Researcher: Which surface of the target does this nanobody cover? The target is a bacterial UPF0033 domain-containing protein: MKVDRELDLRGEVCPFTFVKSKLIIEQMNIGEVLKVILDYYPSVENVPKSMKEEYQEVLAVKQIGENLWEVYIRKAR

The starting binder is: QVQLQESGGGLVQAGGSLRLSCAASGRTSSIGLMGWFRQAPGKEREFVAAIFFSTGSTKYVDSVKGRFTISRDNSKNTVYLEMNSLKPEDTAVYYCGAYGLVKRGGSILGIDEYWGQGTQVTVSS

A model of the two together, with the target as the first chain:
Amino acid sequence: MKVDRELDLRGEVCPFTFVKSKLIIEQMNIGEVLKVILDYYPSVENVPKSMKEEYQEVLAVKQIGENLWEVYIRKAR
Amino acid sequence: QVQLQESGGGLVQAGGSLRLSCAASGRTSSIGLMGWFRQAPGKEREFVAAIFFSTGSTKYVDSVKGRFTISRDNSKNTVYLEMNSLKPEDTAVYYCGAYGLVKRGGSILGIDEYWGQGTQVTVSS
């Protein structure tokens, strides 16, 4: 999967993880993919949910280690 | 390189209103978001509201929806928090925060955080 922007949010908690993700994705072009790195489980639920409410496309949520996740979001709007 | 100055806090009766202001100075062109956060004694800092500069989009914590309104002035260097129907549980130190975009050649390298000193809001019953 092509990734156009990466945002490392390890150490961040809700809702800062969503707020920072939204700040970055608003700077991106439609069709581009943002990868967000998270180590706080409630954000793994909140960020995808909130991005869908923002009409963005959540492509994947992957656990890549103990307490480590990647969320892939395509800018759709 | 960004300084934030809050004002407008004070003591108010339950059901009352206050307007907080946050003026940004310095290298303000990099600011992508400004917002309000609060911390009550013995509690963790809580997100209250934010306004996203590129879209004008706003975000609120559920407990203040319908009561608080964040807005940005025409100069785009000052944000306000209009707080209505205040409750004793709104009592806290309110902090202005800003997220600056770190850019090079059109690429975003990161986010810088800036914080004000805080302003006390006390809501008496």

Modeller: Mainly a helical face, with hydrophobic Phe16, Val19, Leu23 and Ile24 among charged Lys20, Lys22 and Glu26. All structures and binding effects here come from computation, not measurement. Numbering is sequential along each chain; residues mentioned below 30 are the target's, and the rest are the binder's unless specified.

Researcher: What does F52W/T55S do in CDR2?

Modeller: It is expected to enhance affinity, and becomes the parent sequence. Trp52 keeps phenylalanine's contacts, reaches Phe18 and hydrogen-bonds to the Val19 backbone, plausibly benefiting from its larger ring and NH donor. Ser55 retains threonine's hydrogen bond to Glu26, though Ser54 loses its own.

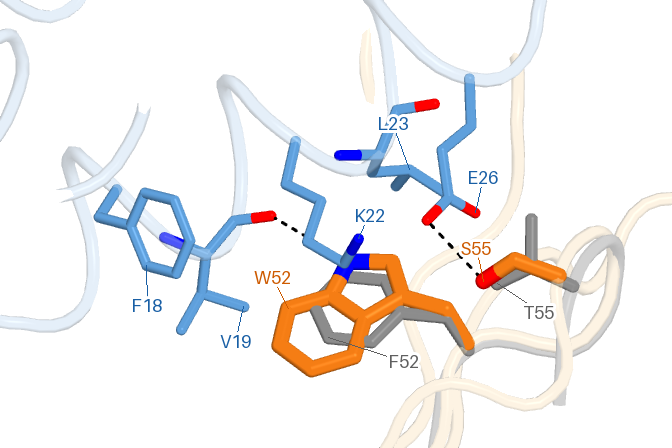
F52W/T55S beside Phe18, Val19, Lys22, Leu23 and Glu26, with old side chains gray, new ones orange and target residues blue. In every panel, a dashed line is a polar contact in that particular model; a bond that most other predictions lack is treated as absent in the text.

Researcher: And F53L/L101E?

Modeller: That is expected to reduce affinity. Neither residue at 53 makes lasting contact. In CDR3, Glu101 trades leucine's Leu23 contact for Ile24, perhaps putting charge on too greasy a patch, while Tyr99 slips off Val19 and Leu23.

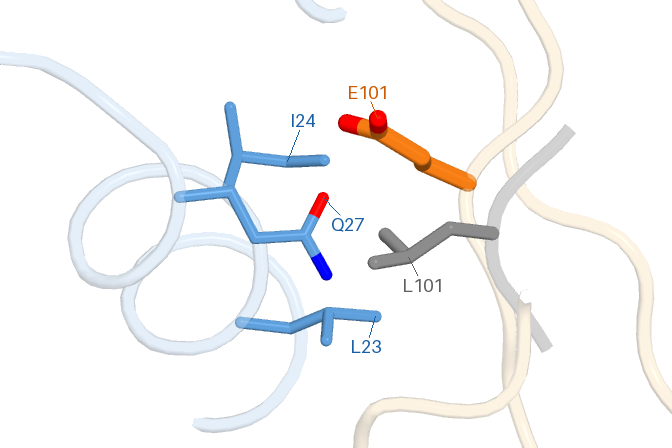
L101E with Leu23, Ile24 and Gln27.

Researcher: What about G32N/L33S in CDR1?

Modeller: Expect sharply reduced affinity. Asn32 rests against Leu23, which glycine only grazed, but Ser33 gives up leucine's packing on Val19. Losing that hydrophobic cover may outweigh the new contact.

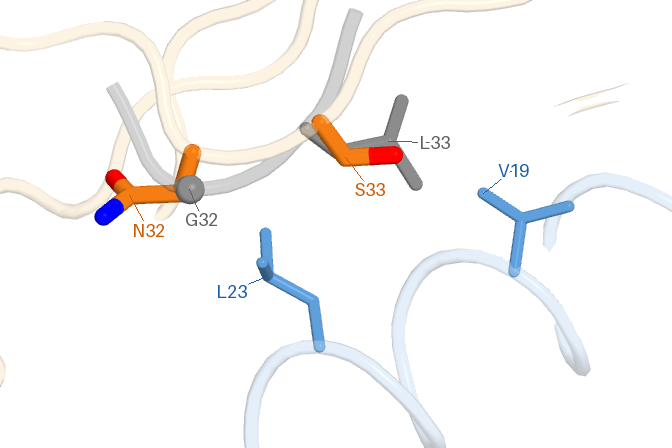
G32N/L33S with Val19 and Leu23.

Researcher: How does S55V/S57N fare?

Modeller: It is expected to reduce affinity greatly. Both serines' hydrogen bonds go, from 55 to Glu26 and from 57 to Lys22. Valine has no hydroxyl to offer, and Asn57 merely leans on Lys22.

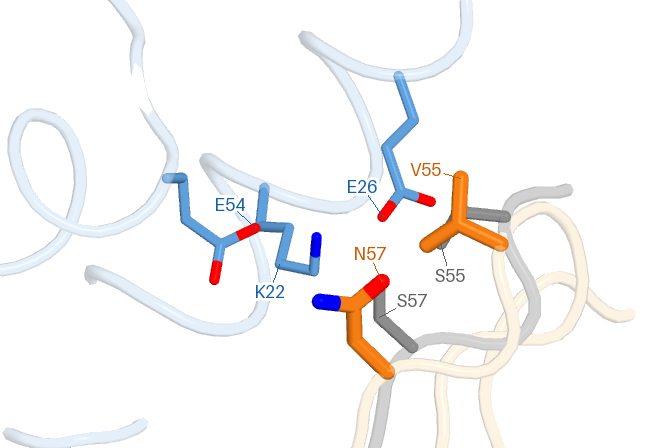
S55V/S57N with the target's Lys22, Glu26 and Glu54.

Researcher: And S55T/I111V?

Modeller: A large reduction in affinity is expected. Thr55 still bonds to Glu26. In CDR3, Ile111 spanned Lys20, Leu23 and Ile24, whereas the shorter valine reaches only Leu23, making it the likelier cause.

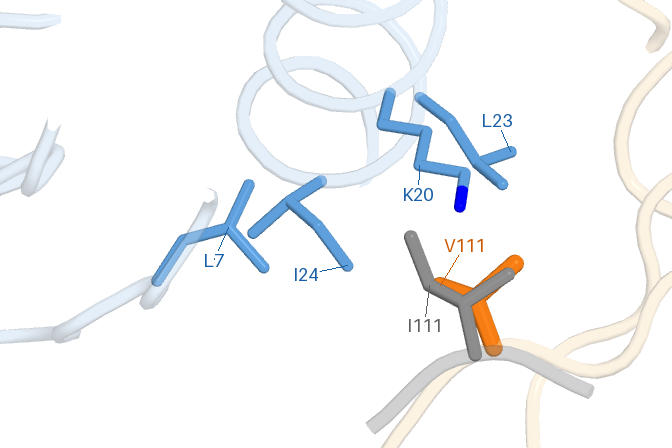
I111V with Leu7, Lys20, Leu23 and Ile24.

Researcher: What happens with S55Y/K59D?

Modeller: Affinity is expected to fall steeply. Tyr55 loses serine's bond to Glu26. Asp59 abandons lysine's packing on Phe18 for a salt bridge with Lys22, but sits near the target's Glu54, which may repel it.

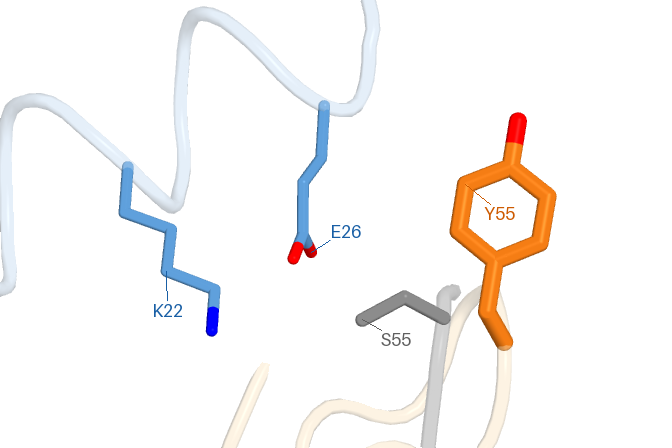
S55Y with Lys22 and Glu26.

Researcher: And G32P/E113Y?

Modeller: This is expected to reduce affinity severely, and the complex cannot be modelled reliably. Tyrosine cannot reproduce the salt bridge from CDR3's Glu113 to Lys20, and proline could distort CDR1, but the new contacts are unknown.

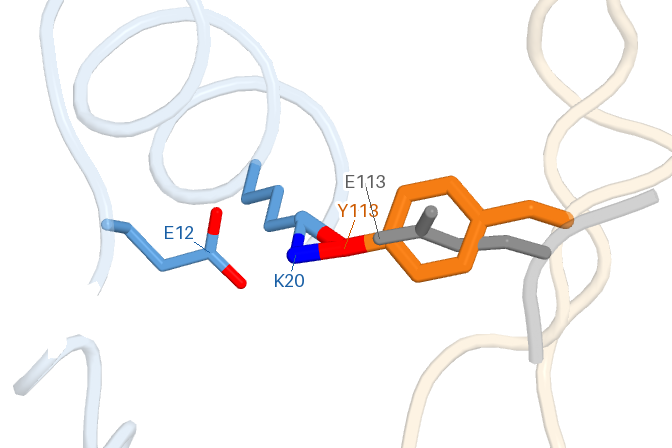
E113Y with Glu12 and Lys20.

Researcher: What does L33Q/Y99R bring?

Modeller: Much lower expected affinity. Gln33 leaves Val19 for Phe16. Tyr99 covered Val19, Lys20 and Leu23; arginine instead touches Phe16 and pairs with Glu12, near the like-charged Lys20. The salt bridge apparently cannot repay the lost packing.

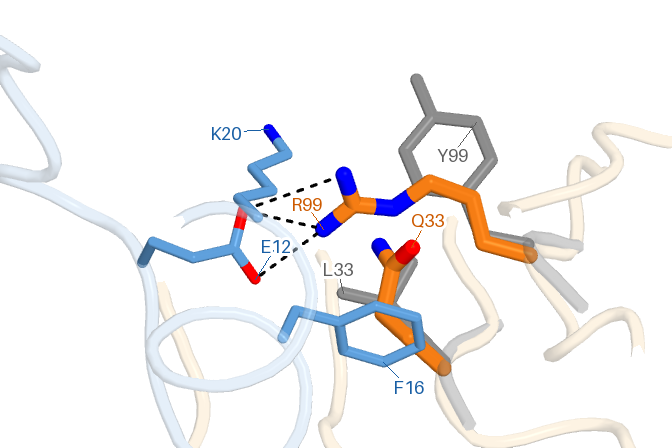
L33Q/Y99R with Glu12, Phe16 and Lys20, the old binder overlaid on the new pose.

Researcher: How about S54I/I108K?

Modeller: This design is expected to enhance affinity and becomes the parent sequence. Ile54 packs against Glu26 and Gln27, which serine only brushed. Residue 108 moves from Ile24 and Gln27 to Glu6, and Ser107 forms a backbone hydrogen bond with that strand residue. This extra anchorage may offset Ser57 releasing Lys22 and Tyr99 leaving Val19 and Leu23.

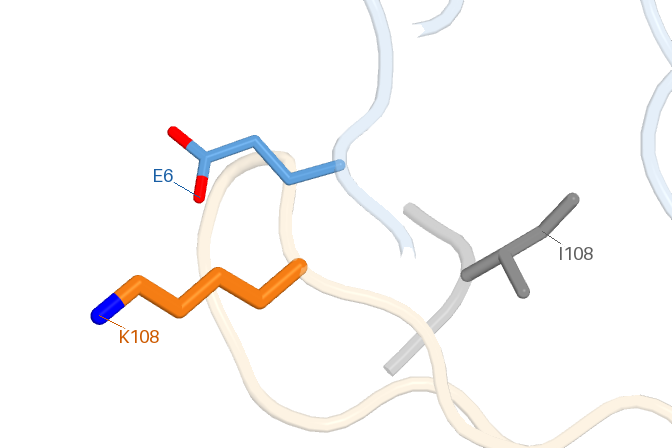
I108K with Glu6, the old binder overlaid on the new pose.

Researcher: And S55H/S107R?

Modeller: Affinity is expected to stay about level, so the parent sequence stands. His55 touches Glu26 without serine's hydrogen bond. Arg107 keeps the Glu6 backbone bond and adds contacts with Val3 and Asp4. Gain and loss may cancel.

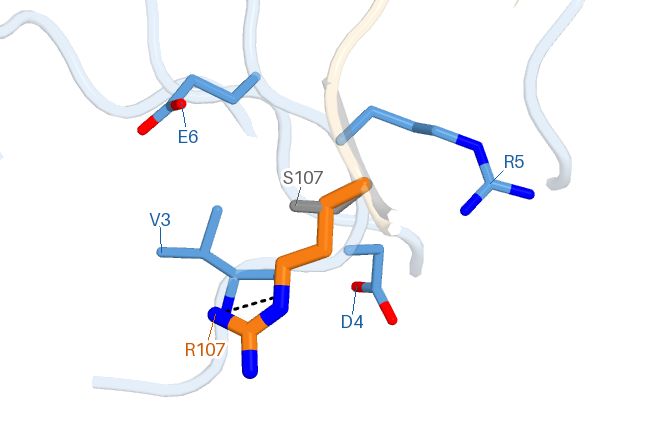
S107R with Val3, Asp4, Arg5 and Glu6.

Researcher: What about I54D/L101Q?

Modeller: Little change in affinity is expected, and neither swap is kept. Both new side chains hydrogen-bond to Gln27 in place of packing on it. Gln101 still touches Ile24, while Asp54 approaches the like-charged Glu26. This edge seems to tolerate polar groups.

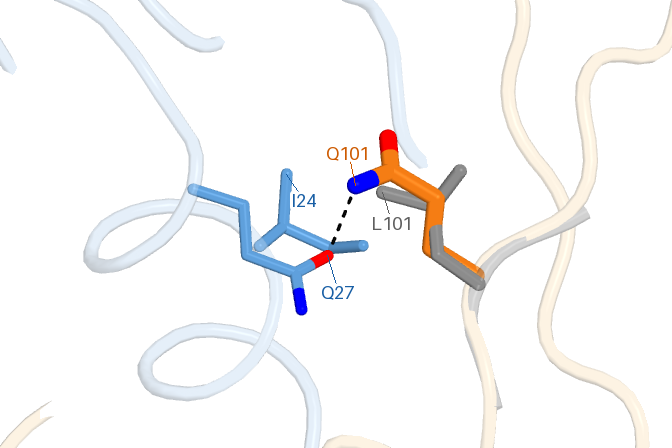
L101Q with Ile24 and Gln27.

Researcher: And S57Y/I111W?

Modeller: They are expected to reduce affinity substantially. Tyr57 gains packing on Phe18 and Lys22, but Trp111 swings toward Leu9 and Glu12, leaving isoleucine's partners Leu23 and Ile24. Trp52 also loses Leu23. The indole is probably too bulky for position 111.

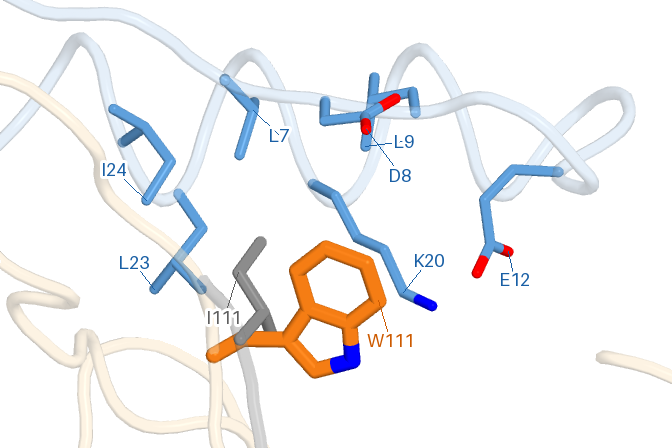
I111W with Leu7, Leu9, Glu12, Lys20, Leu23 and Ile24.

Researcher: How does G32V/S107R do?

Modeller: Expected affinity drops a long way. Val32 presses on Leu23, Arg107 adds a salt bridge with Glu6 while nearing the target's Lys35, and Ile54 loses Gln27. Arg107 was tolerated alongside His55, so suspicion falls on replacing glycine, whose small size or flexibility may matter.

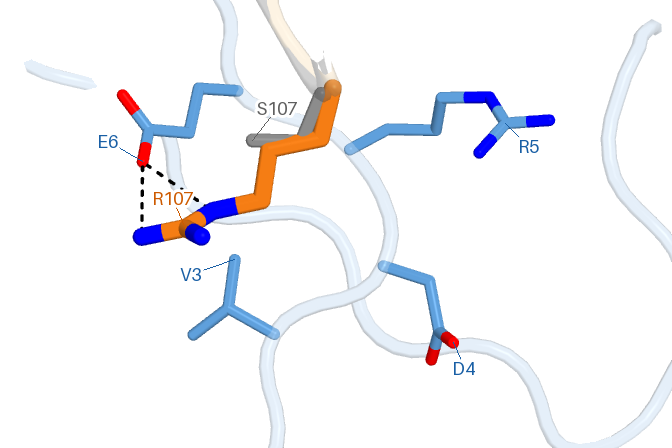
S107R with Val3, Asp4, Arg5 and Glu6.

Researcher: And L33I/L101V?

Modeller: These swaps are expected to reduce affinity. Ile33 keeps Val19 and Leu23, and Val101 adds Leu23 to leucine's Ile24 and Gln27. The contacts don't explain the decline.

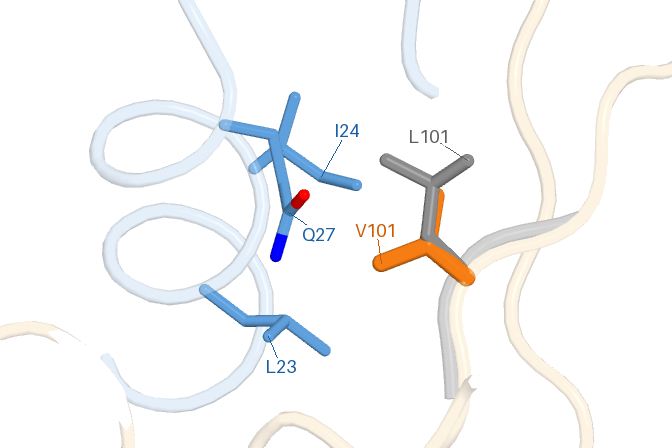
L101V with Leu23, Ile24 and Gln27.

Researcher: What about S107F/I111N?

Modeller: A steep loss of affinity is expected. Phe107 keeps the backbone bond and touches Val3. Asn111 only skims Leu7 and Lys20, where isoleucine packed on both, plus Leu23 and Ile24. A polar amide seems a poor match for that hydrophobic patch.

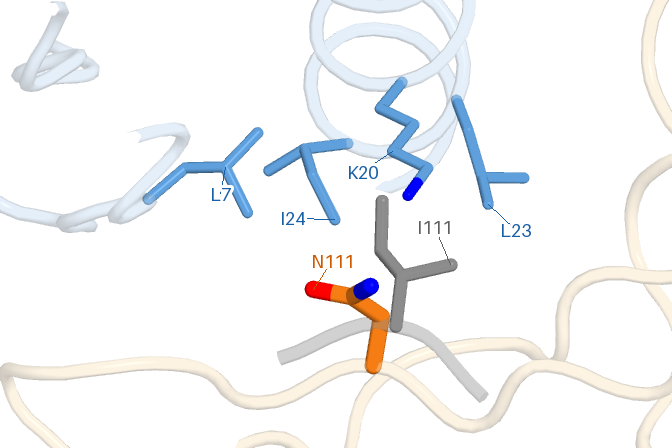
I111N with Leu7, Lys20, Leu23 and Ile24.

Researcher: And S107Y/E113M?

Modeller: The pair is expected to reduce affinity markedly. Tyr107 lies along Val3 through Glu6, but neutral Met113 forfeits the Lys20 salt bridge. That bridge seems worth keeping despite Glu113's closeness to Glu12, although an aromatic at 107 could also cost something.

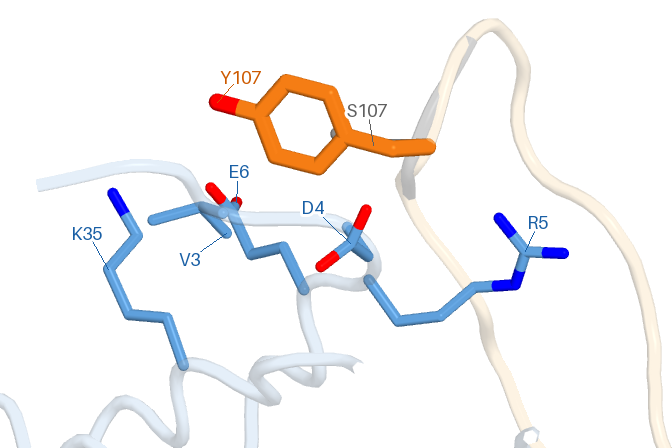
S107Y with the target's Val3, Asp4, Arg5, Glu6 and Lys35.

Researcher: What does L33Q/S57V do?

Modeller: It is expected to lower affinity. Val57 packs on Lys22, which serine scarcely reached, but Gln33 holds only Val19 and loses Leu23. Leucine probably suits those two nonpolar partners better.

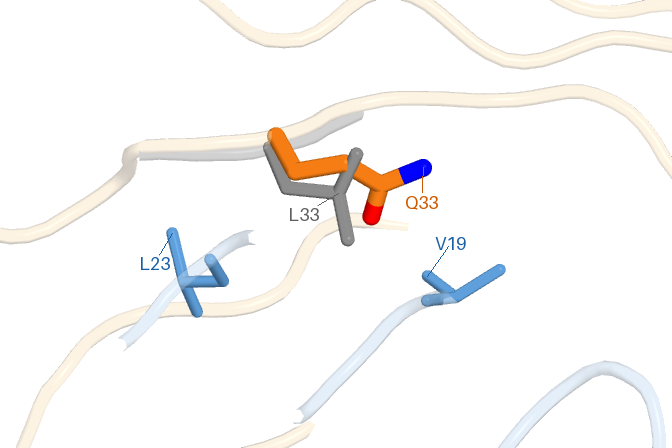
L33Q with Val19 and Leu23.

Researcher: And R104L/L109V in CDR3?

Modeller: Enhanced affinity is expected, so both swaps are kept. Neither residue at 104 has a persistent target contact. Val109 preserves leucine's Glu6 backbone bond and Ile24 contact while exchanging Arg5 for Leu7. Valine's liking for strands may help, though the two swaps cannot be separated.

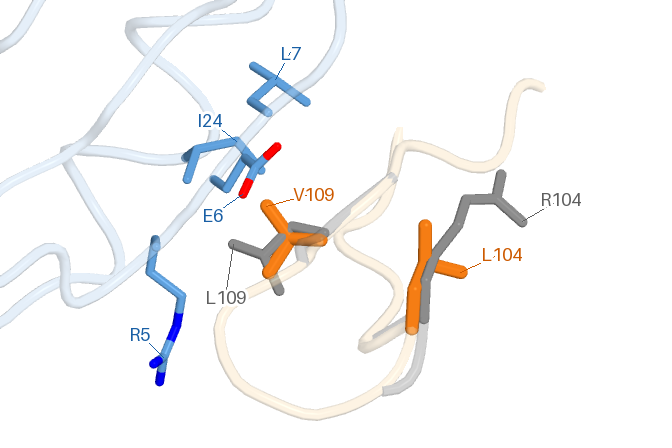
R104L/L109V with Arg5, Glu6, Leu7 and Ile24.

Researcher: Which design is best overall?

Modeller: That last one, carrying F52W/S54I/T55S/R104L/I108K/L109V. Its interface is modelled with confidence, and its predicted affinity is far above the starting binder's: QVQLQESGGGLVQAGGSLRLSCAASGRTSSIGLMGWFRQAPGKEREFVAAIWFISGSTKYVDSVKGRFTISRDNSKNTVYLEMNSLKPEDTAVYYCGAYGLVKLGGSKVGIDEYWGQGTQVTVSS

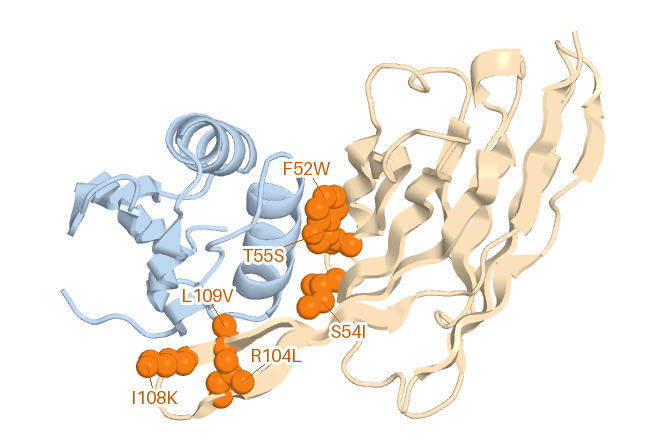
The final complex, with the target pale blue, the binder pale orange and changed side chains as orange spheres.

Researcher: So what does this target want from a binder?

Modeller: The predictions favor hydrophobic cover along the helix: Leu33 and Trp52 over Val19 and Leu23, Ile111 among Leu7, Lys20, Leu23 and Ile24, and framework Phe37 and Phe47 on Phe16 and Pro15. Around that core, they favor Tyr99 against Lys20, an acid at 113 to pair with that lysine, and a small hydroxyl at 55 for Glu26. CDR3 does best with residues 107 and 109 bonded through their backbones to Glu6, with valine at 109. Positions 54 and 101 can accept some polar groups.

They argue against replacing Gly32, resizing Ile111, making 33 or 111 polar, or trading packing for a new salt bridge. Every swap came paired, so these single-position preferences remain inferences.